# Minibinder design review: DUF6985 domain-containing protein

The target is a DUF6985 domain-containing protein from Corynebacterium durum.

Target sequence: MQEMSEVSIPGVGHFAFEEVWDEYTSADVVVPGFGGLEGHFYMAGNVLDAAGLDRIGAAITAFLSPRVDFIAHATPYVFQQYQDWRTIGQEEGWGEYLPSLSQPELVWDLVQIGNEFQIVWDETFGGEVYIKVACSCEWDVEDGLILVFKGGSSLCTVGFGADALLNKDGSIYQPL

Starting binder sequence: MALSRQSEKNFRRWMEKRGISEEEIEELLEILEEAREANEDKYSHPGRIYLQVQILLEFLKRR

Modelled complex:
Amino acid sequence: MQEMSEVSIPGVGHFAFEEVWDEYTSADVVVPGFGGLEGHFYMAGNVLDAAGLDRIGAAITAFLSPRVDFIAHATPYVFQQYQDWRTIGQEEGWGEYLPSLSQPELVWDLVQIGNEFQIVWDETFGGEVYIKVACSCEWDVEDGLILVFKGGSSLCTVGFGADALLNKDGSIYQPL
Amino acid sequence: MALSRQSEKNFRRWMEKRGISEEEIEELLEILEEAREANEDKYSHPGRIYLQVQILLEFLKRR
């Protein structure tokens, strides 16, 4: 029995199958929205539908040609998440580990933006494609920071943990 | 339970940023995983973060 070793994404190129994770992975690309960060996309093997491939291609194209500054747009939400964790830490006696920040933009000094971008196709929401960027951060070492881009270009979630996708109330950031 | 792939990457990045050797990283990951399993049902998300921070900061003190 022969498995597909690669899939071609319209307008983007080839994804190679990685058997260890049962995932398709793209070559590295430069991401202008994160200051030229080099990274790659990946998606689960069960996301192979012809109409879905066209939408995936469109989302990747949008992600790589953003009309807005991803960092600037995410900043107030990421800063709010940080402040919420810092407040909890101060109340529970461990908050001195987390510095006071004089400007919201300094929150990015505590973040490492990830170089692996997960493509998620959610049939429940009309087959929309999301691109998830998993980042590490100083305030939640295990679960990290997750940025979700609807259609590849519209920040829709600032969250945490591997399962983050959409908040129930439709907000970008849901306070702790 | 085992750490997720992303969670392991997050811990490794934190440790590498602080110059922790690969051998010490593997030791710390086992300690963090054991602590997580021992306390999985006892702590809210903030309480789990507190435990993790204490483990990591105590390790840095030994260095």
């Amino acid at each position: 029995m022969q498995e597909m070793s690669e899939v071609s994404i319209p307008g983007v190129g080839h994804f190679a199958f990685e058997e260890v994770w049962d995932e398709y992975t793209s070559a590295d690309v430069v991401v202008p929205g994160f200051g030229g960060l080099e990274g790659h996309f990946y998606m689960a093997g069960n996301v192979l539908d012809a109409a879905g491939l066209d939408r995936i291609g469109a989302a990747i194209t949008a992600f790589l040609s953003p009309r807005v500054d991803f960092i600037a747009h995410a900043t107030p939400y990421v800063f709010q998440q940080y402040q919420d964790w810092r407040t909890i830490g101060q109340e529970e006696g461990w908050g001195e580990y987390l510095p006071s920040l004089s400007q919201p933009e300094l929150v990015w000094d505590l973040v490492q933006i990830g170089n692996e971008f997960q493509i998620v196709w959610d049939e429940t929401f009309g087959g929309e494609v999301y691109i998830k960027v998993a980042c590490s951060c100083e305030w939640d070492v295990e679960d990290g920071l997750i940025l979700v881009f609807k259609g590849g270009s519209s920040l829709c979630t600032v969250g945490f943990g591997a399962d983050a996708l959409l908040n129930k109330d439709g907000s970008i950031y849901q306070p702790l | 339970m085992a750490l997720s792939r992303q969670s392991e990457k997050n811990f490794r990045r934190w440790m590498e940023k602080r110059g922790i050797s690969e051998e010490e990283i593997e030791e710390l990951l086992e300690i963090l995983e054991e602590a997580r399993e021992a306390n999985e049902d006892k702590y809210s998300h903030p309480g789990r973060i507190y435990l993790q921070v204490q483990i990591l900061l105590e390790f840095l003190k030994r260095r």

All structures here are computer models, and the binding outcomes are predictions drawn from them, not measurements.

## 1. K17→H + Q52→R

This pair of mutations is predicted to diminish binding sharply relative to the starting design, our first reference. In the reference, binder K17 on helix 1 forms a salt bridge with target E138, and binder Q52 on helix 3 hydrogen-bonds to target E142. Histidine is shorter than lysine and mostly uncharged, while arginine needs more room than glutamine. The variant cannot be placed reliably, and either change could be responsible. Neither is kept.

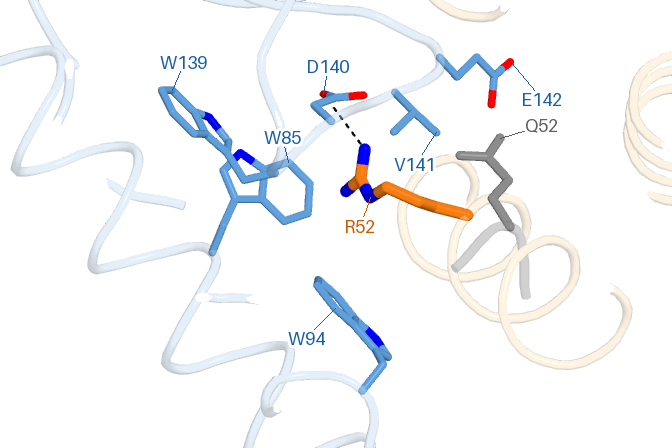
Q52→R near target W85, W94 and W139 to E142, with the old side chain gray, the new one orange and target residues blue. Dashes in these pictures mark polar contacts in a single prediction; the description keeps to bonds found in a majority of the models.

## 2. Q52→K

With Q52→K alone, predicted affinity is much lower, and the reference stands. A lysine might seem a natural partner for target E142, yet the model finds no dependable binding arrangement. The site may suit a compact, neutral amide better than a long cation, which would also fit the arginine in step 1.

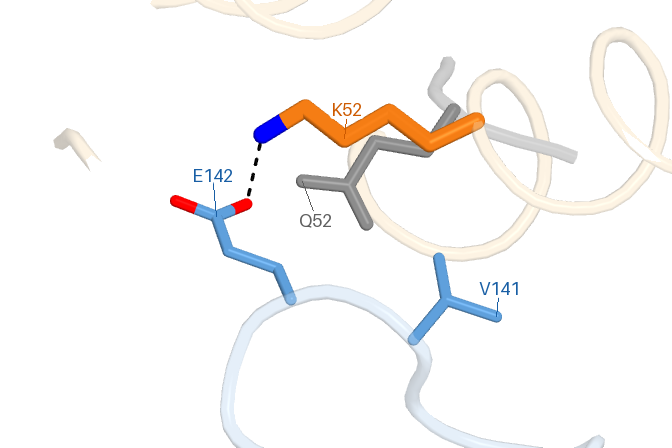
Q52→K beside target V141 and E142.

## 3. R18→E

The R18→E variant ranks far worse and is dropped. Binder R18, on helix 1, joins K17 in pairing with target E138. Reversing its charge presumably removes that attraction and sets two carboxylates against each other, although the modeled complex is too uncertain to show it.

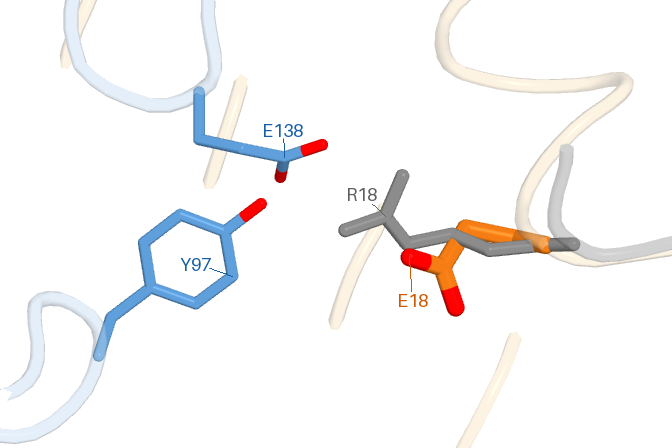
R18→E near target Y97 and E138, with the variant overlaid on the reference pose.

## 4. L56→E

L56→E is expected to give a much weaker binder, so leucine stays. In the reference, this helix 3 residue makes a hydrophobic contact with target V141. The variant has no well-defined position on the target. A charged group is probably a poor cover for valine, especially in a loop already rich in acids.

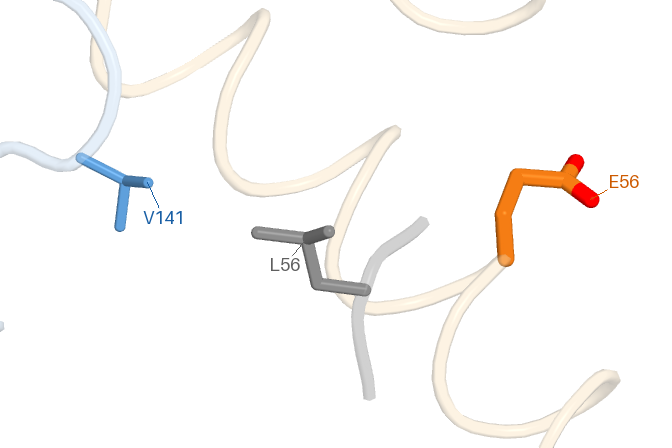
L56→E beside target V141, with the variant overlaid on the reference pose.

## 5. P46→R + Q52→N

Together, these helix 3 mutations are predicted to boost binding greatly, and both enter the new reference. Binder P46 rests against W85 and I88 on a target helix. R46 preserves those contacts and reaches target E92 to form a salt bridge, a good use of arginine's aliphatic stem and charged tip. The shorter N52 keeps the hydrogen bond to target E142 and lies against V141.

Elsewhere, binder V53 meets target W94, and binder W14 settles against E138 while losing its hydrogen bond to Y97. Binder L57 also loses contact with Y97. The new salt bridge and a closer fit at position 52 are both plausible contributors, but this step cannot separate them.

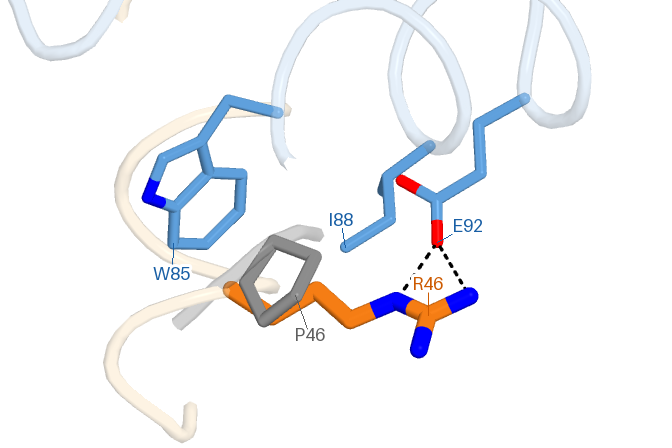
P46→R with target W85, I88 and E92.

## 6. R5→E + H45→F

Predicted affinity is far lower with this pair, which is discarded. Binder R5 on helix 1 lies against target W21 and pairs with E23, where glutamate would bring a like charge. Binder H45 on helix 3 touches target W85 and F160 and hydrogen-bonds to D140. Phenylalanine offers a ring but cannot make that bond. Without a trustworthy model of the complex, neither explanation can be preferred.

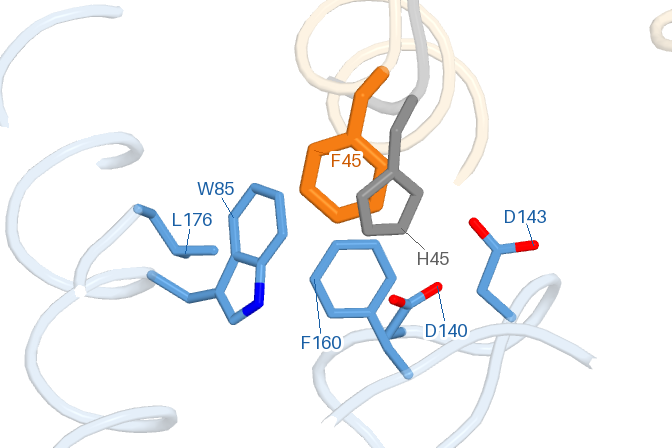
H45→F among target W85, D140, D143, F160 and L176.

## 7. F11→L

F11→L leaves predicted affinity essentially unchanged, and the reference keeps phenylalanine. Binder F11, on helix 1, covers target V141 and E142. Leucine retains the V141 contact and shows a main-chain hydrogen bond to that residue, while binder L3 picks up contact with E142. An aromatic ring appears dispensable here if another hydrophobic side chain takes its place.

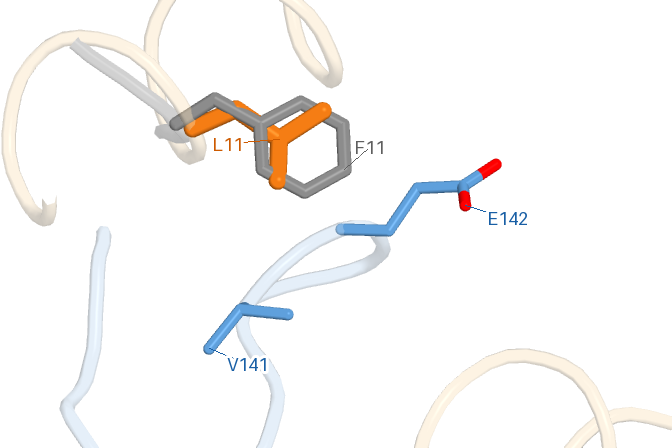
F11→L against target V141 and E142.

## 8. H45→R

The H45→R variant ranks worse and is not adopted. Arginine still touches target W85 and F160, and it replaces the hydrogen bond to D140 with salt bridges to D140 and D143. Binder W14 meanwhile loses contact with target E138. The contacts do not readily explain the result, though histidine's compact, polar ring may fit this partly aromatic site better than a flexible cation.

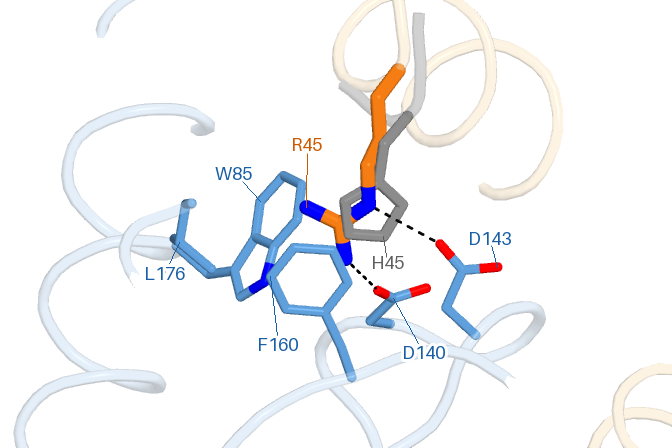
H45→R among target W85, D140, D143, F160 and L176.

## 9. F11→E + R48→H

This combination is expected to be a far weaker binder, and the reference is unchanged. Binder E11 contacts target V141 much as leucine did, but puts a negative charge close to E142. On binder helix 3, R48 forms salt bridges with target E142 and D143, whereas H48 only grazes E142. Both mutations seem to worsen the charge match with the acidic loop, and their shares are unknown.

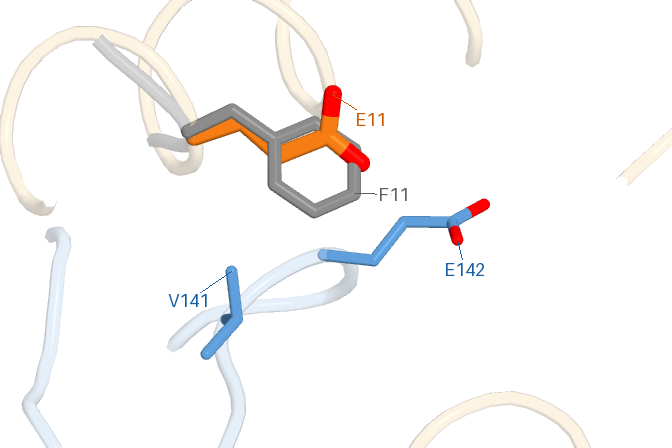
F11→E beside target V141 and E142.

## 10. S7→H + K17→R

These helix 1 mutations are predicted to diminish binding and are left behind. Binder S7 sits against target E142 and hydrogen-bonds to its backbone. The larger H7 loses this bond and leans on D143. Binder R17, although still positive, gives up lysine's salt bridge to target E138 and merely brushes Q112. Either loss could account for the decline, and keeping a charge clearly does not guarantee keeping its partner.

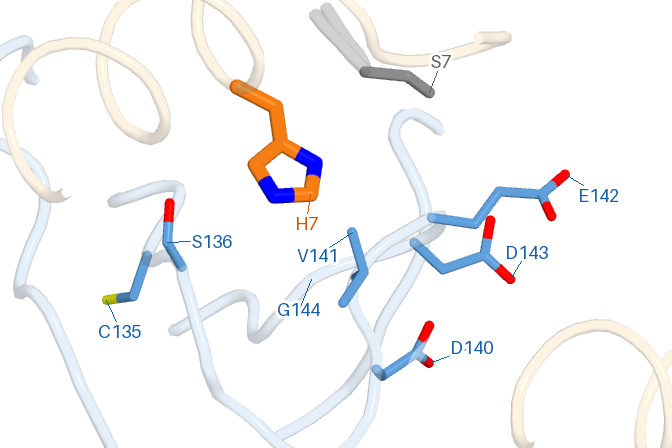
S7→H near target C135, S136 and D140 to G144, with the reference binder overlaid on the new pose.

## 11. Y50→F + L56→Q

The Y50→F + L56→Q variant ranks much worse, so neither helix 3 mutation is retained. Binder Y50 lies against target W94, and phenylalanine removes only its hydroxyl. Glutamine at binder position 56 puts a polar group where leucine meets target V141. The binding mode is unresolved. Step 4 makes the loss of leucine a reasonable suspect, but a cost from Y50→F cannot be excluded.

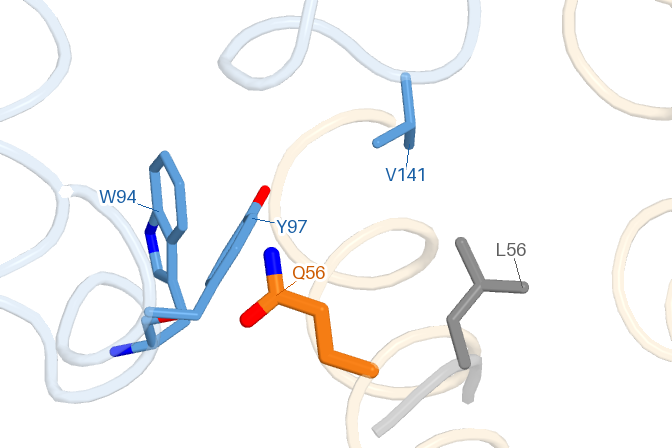
L56→Q near target W94, Y97 and V141, with the variant overlaid on the reference pose.

## 12. L56→F

Predicted affinity is much lower for L56→F, and leucine again stays. The ring keeps contact with target V141 and extends to E138. Binder L3 gains contact with target E142, while binder R13 loses S136. Hydrophobicity alone is evidently insufficient. Taken with the glutamate and glutamine variants, this suggests that the site needs both the nonpolar character and the size of leucine.

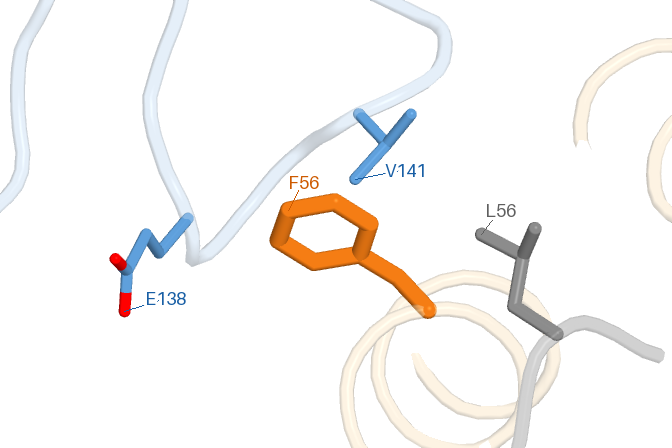
L56→F with target E138 and V141.

## 13. R48→Q

R48→Q is predicted to diminish binding severely and is set aside. Glutamine makes only marginal contact with target E142, leaving the salt bridges to E142 and D143 unreplaced. Binder W14 also loses contact with target E138. This single mutation supports what step 9 suggested: position 48 probably needs a long, positive side chain to engage the loop's acids.

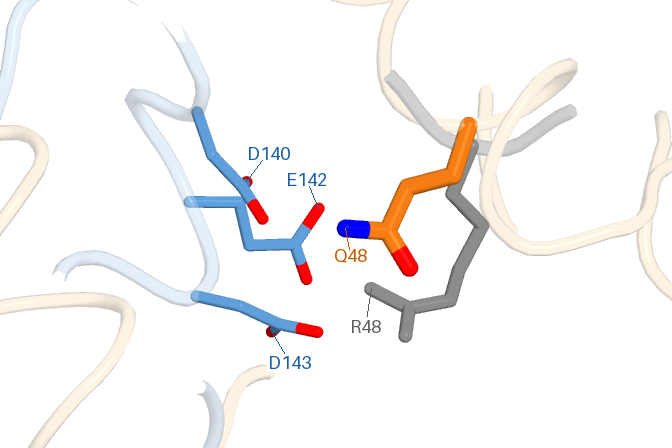
R48→Q near target D140, E142 and D143.

## 14. S7→K + N52→H

A much weaker binder is expected from this pair, and the reference holds. Binder K7 only skims target S136, E142 and D143, without serine's bond to the E142 backbone. Binder H52 touches target V141 and E142 but lacks asparagine's hydrogen bond. Each mutation trades a small polar group for a larger one and loses a directional interaction, so either or both may matter.

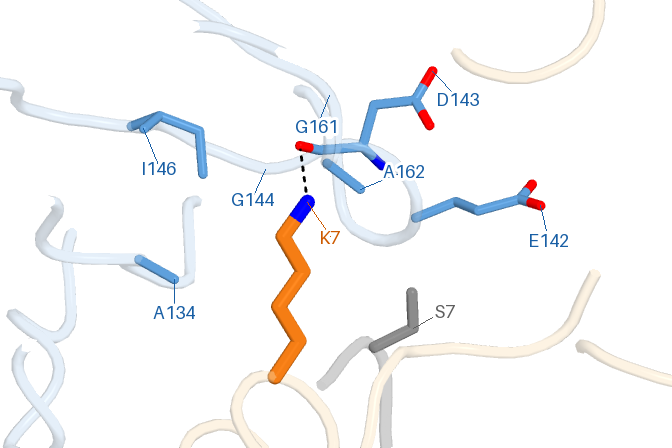
S7→K near target A134, E142, D143 and G144, with the reference binder overlaid on the new pose.

## 15. R18→I

With R18→I, the design ranks far worse, and arginine is retained. Isoleucine cannot form the salt bridge to target E138, and the model gives no convincing complex. Since a neutral replacement fares badly just as glutamate did, repulsion need not be the whole explanation for step 3. The arginine itself seems important.

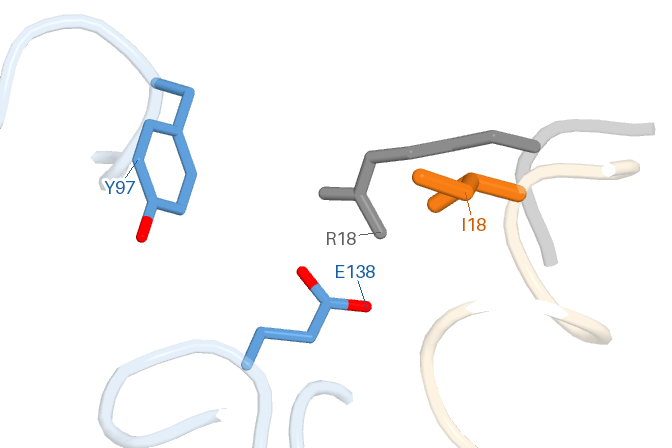
R18→I near target Y97 and E138.

## 16. Q6→S

Q6→S gives a much lower predicted affinity and is not carried forward. Binder Q6, on helix 1, rests on A134 in a target strand. Serine instead hydrogen-bonds to target E116, and the binder shifts. Binder M1 reaches target V141, and binder N10 exchanges its snug contact with target S136 for hydrogen bonds to S136 and the Q112 backbone. Binder S7 loses its hold on target E142. The new bonds apparently fail to compensate, suggesting that glutamine helps keep helix 1 in register.

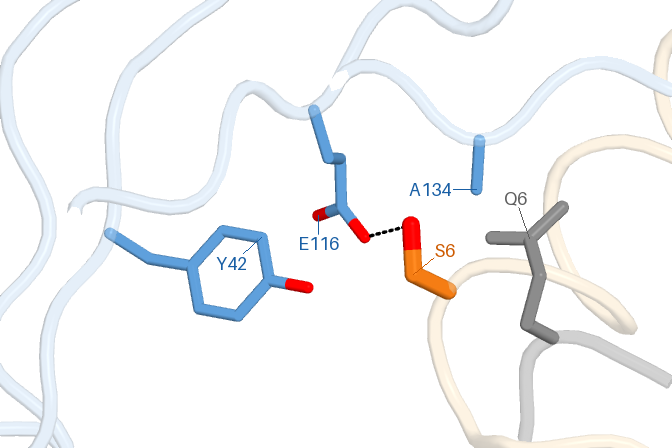
Q6→S with target Y42, E116 and A134.

## 17. S21→T

S21→T is predicted to boost binding, and this variant becomes the reference. Binder position 21 lies in the loop after helix 1, where neither serine nor threonine makes a persistent target contact. The one gain is that binder N10 now also rests against target E142. Threonine may subtly influence how the helices sit, but the contacts do not establish a cause.

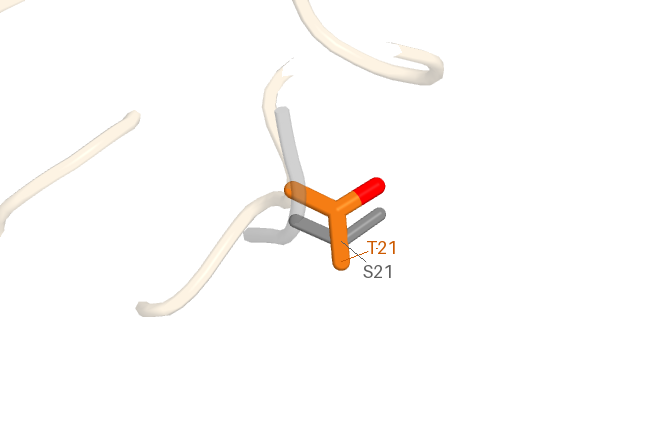
S21→T, with no target residue close enough to be drawn.

## 18. N10→Q

The N10→Q variant is expected to be a far weaker binder, so asparagine remains. Binder N10, on helix 1, fits between target S136 and E142 and hydrogen-bonds to the E142 backbone. Glutamine carries the same amide one methylene farther out, and the variant cannot be positioned with confidence. The site probably has little tolerance for extra length.

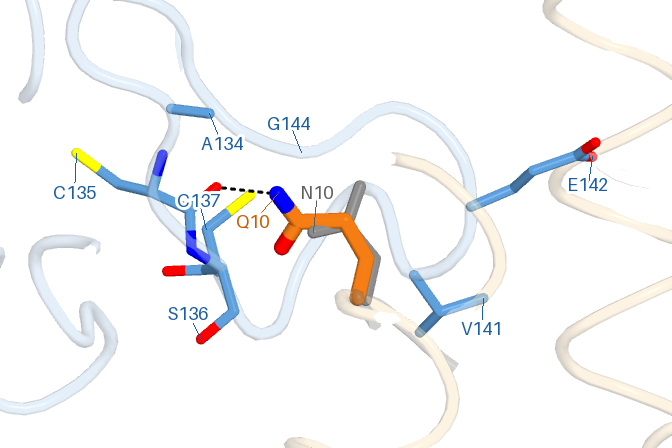
N10→Q among target A134 to C137, V141, E142 and G144.

## 19. R46→M + L57→V

This pair ranks much worse and is not kept. Binder M46 still touches target W85 and I88 and adds W94 and L176, but loses the E92 salt bridge. Binder L57 on helix 3 contacts target Y97 in the current reference, whereas the shorter valine has no lasting partner.

Binder H45 also moves from target W85 to hydrogen-bond with D143, and binder N10 and W14 lose close contacts with target E142 and E138, respectively. Extra hydrophobic contact does not seem to offset these losses, though the effect of each mutation is unknown.

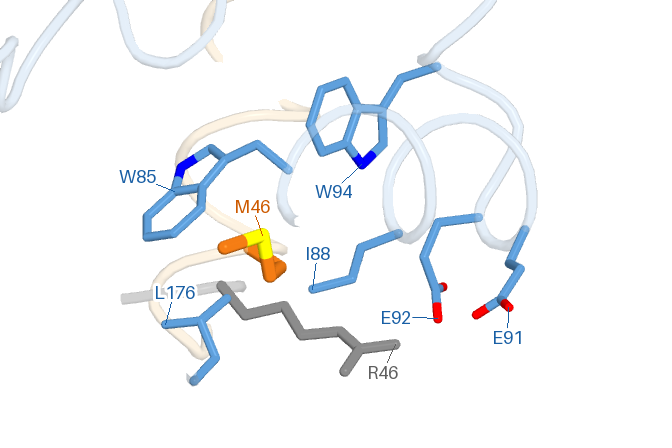
R46→M among target W85, I88, E91, E92, W94 and L176.

## The resulting design

The best design is the reference from step 17, carrying S21→T + P46→R + Q52→N. Its predicted affinity is far higher than that of the starting design, and its interface is modeled with confidence.

Final binder sequence: MALSRQSEKNFRRWMEKRGITEEEIEELLEILEEAREANEDKYSHRGRIYLNVQILLEFLKRR

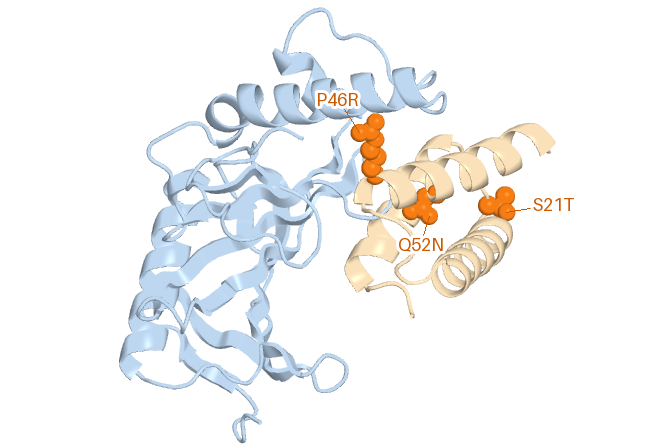
The final complex, with the target pale blue, the binder pale orange and side chains that differ from the start as orange spheres.

## What this target favors

The predictions favor a binder that surrounds the target's acidic loop from E138 to D143 with well-placed positive charges. Binder R18, facing E138, and R48, facing E142 and D143, have the strongest support because single substitutions at either rank far worse. Binder K17 and R36 also pair with this loop. Close to target E142, the models prefer small, neutral hydrogen-bonding side chains: binder S7, N10 and N52.

Target V141 calls for nonpolar cover, with leucine at binder position 56 and phenylalanine or leucine at 11. Binder W14, I49, Y50, V53 and L57 extend that cover across target W85, W94 and Y97, though none was changed alone. Histidine is favored at binder position 45, between aromatic residues and D140. Arginine at 46 suits the target helix by spanning W85, I88 and E92, but its benefit was never isolated.

On the target strands, the predictions favor keeping binder Q6 against A134, while binder R5 and K9 pair with E23 and E116. Away from the interface, threonine is preferred to serine at binder position 21.

The models argue against acids facing the acidic loop, bulkier residues at binder positions 7, 10 and 52, and polar or aromatic replacements for L56. They also caution against judging a mutation by its new contacts, since added salt bridges, hydrogen bonds and hydrophobic contacts each appear in variants with lower predicted affinity.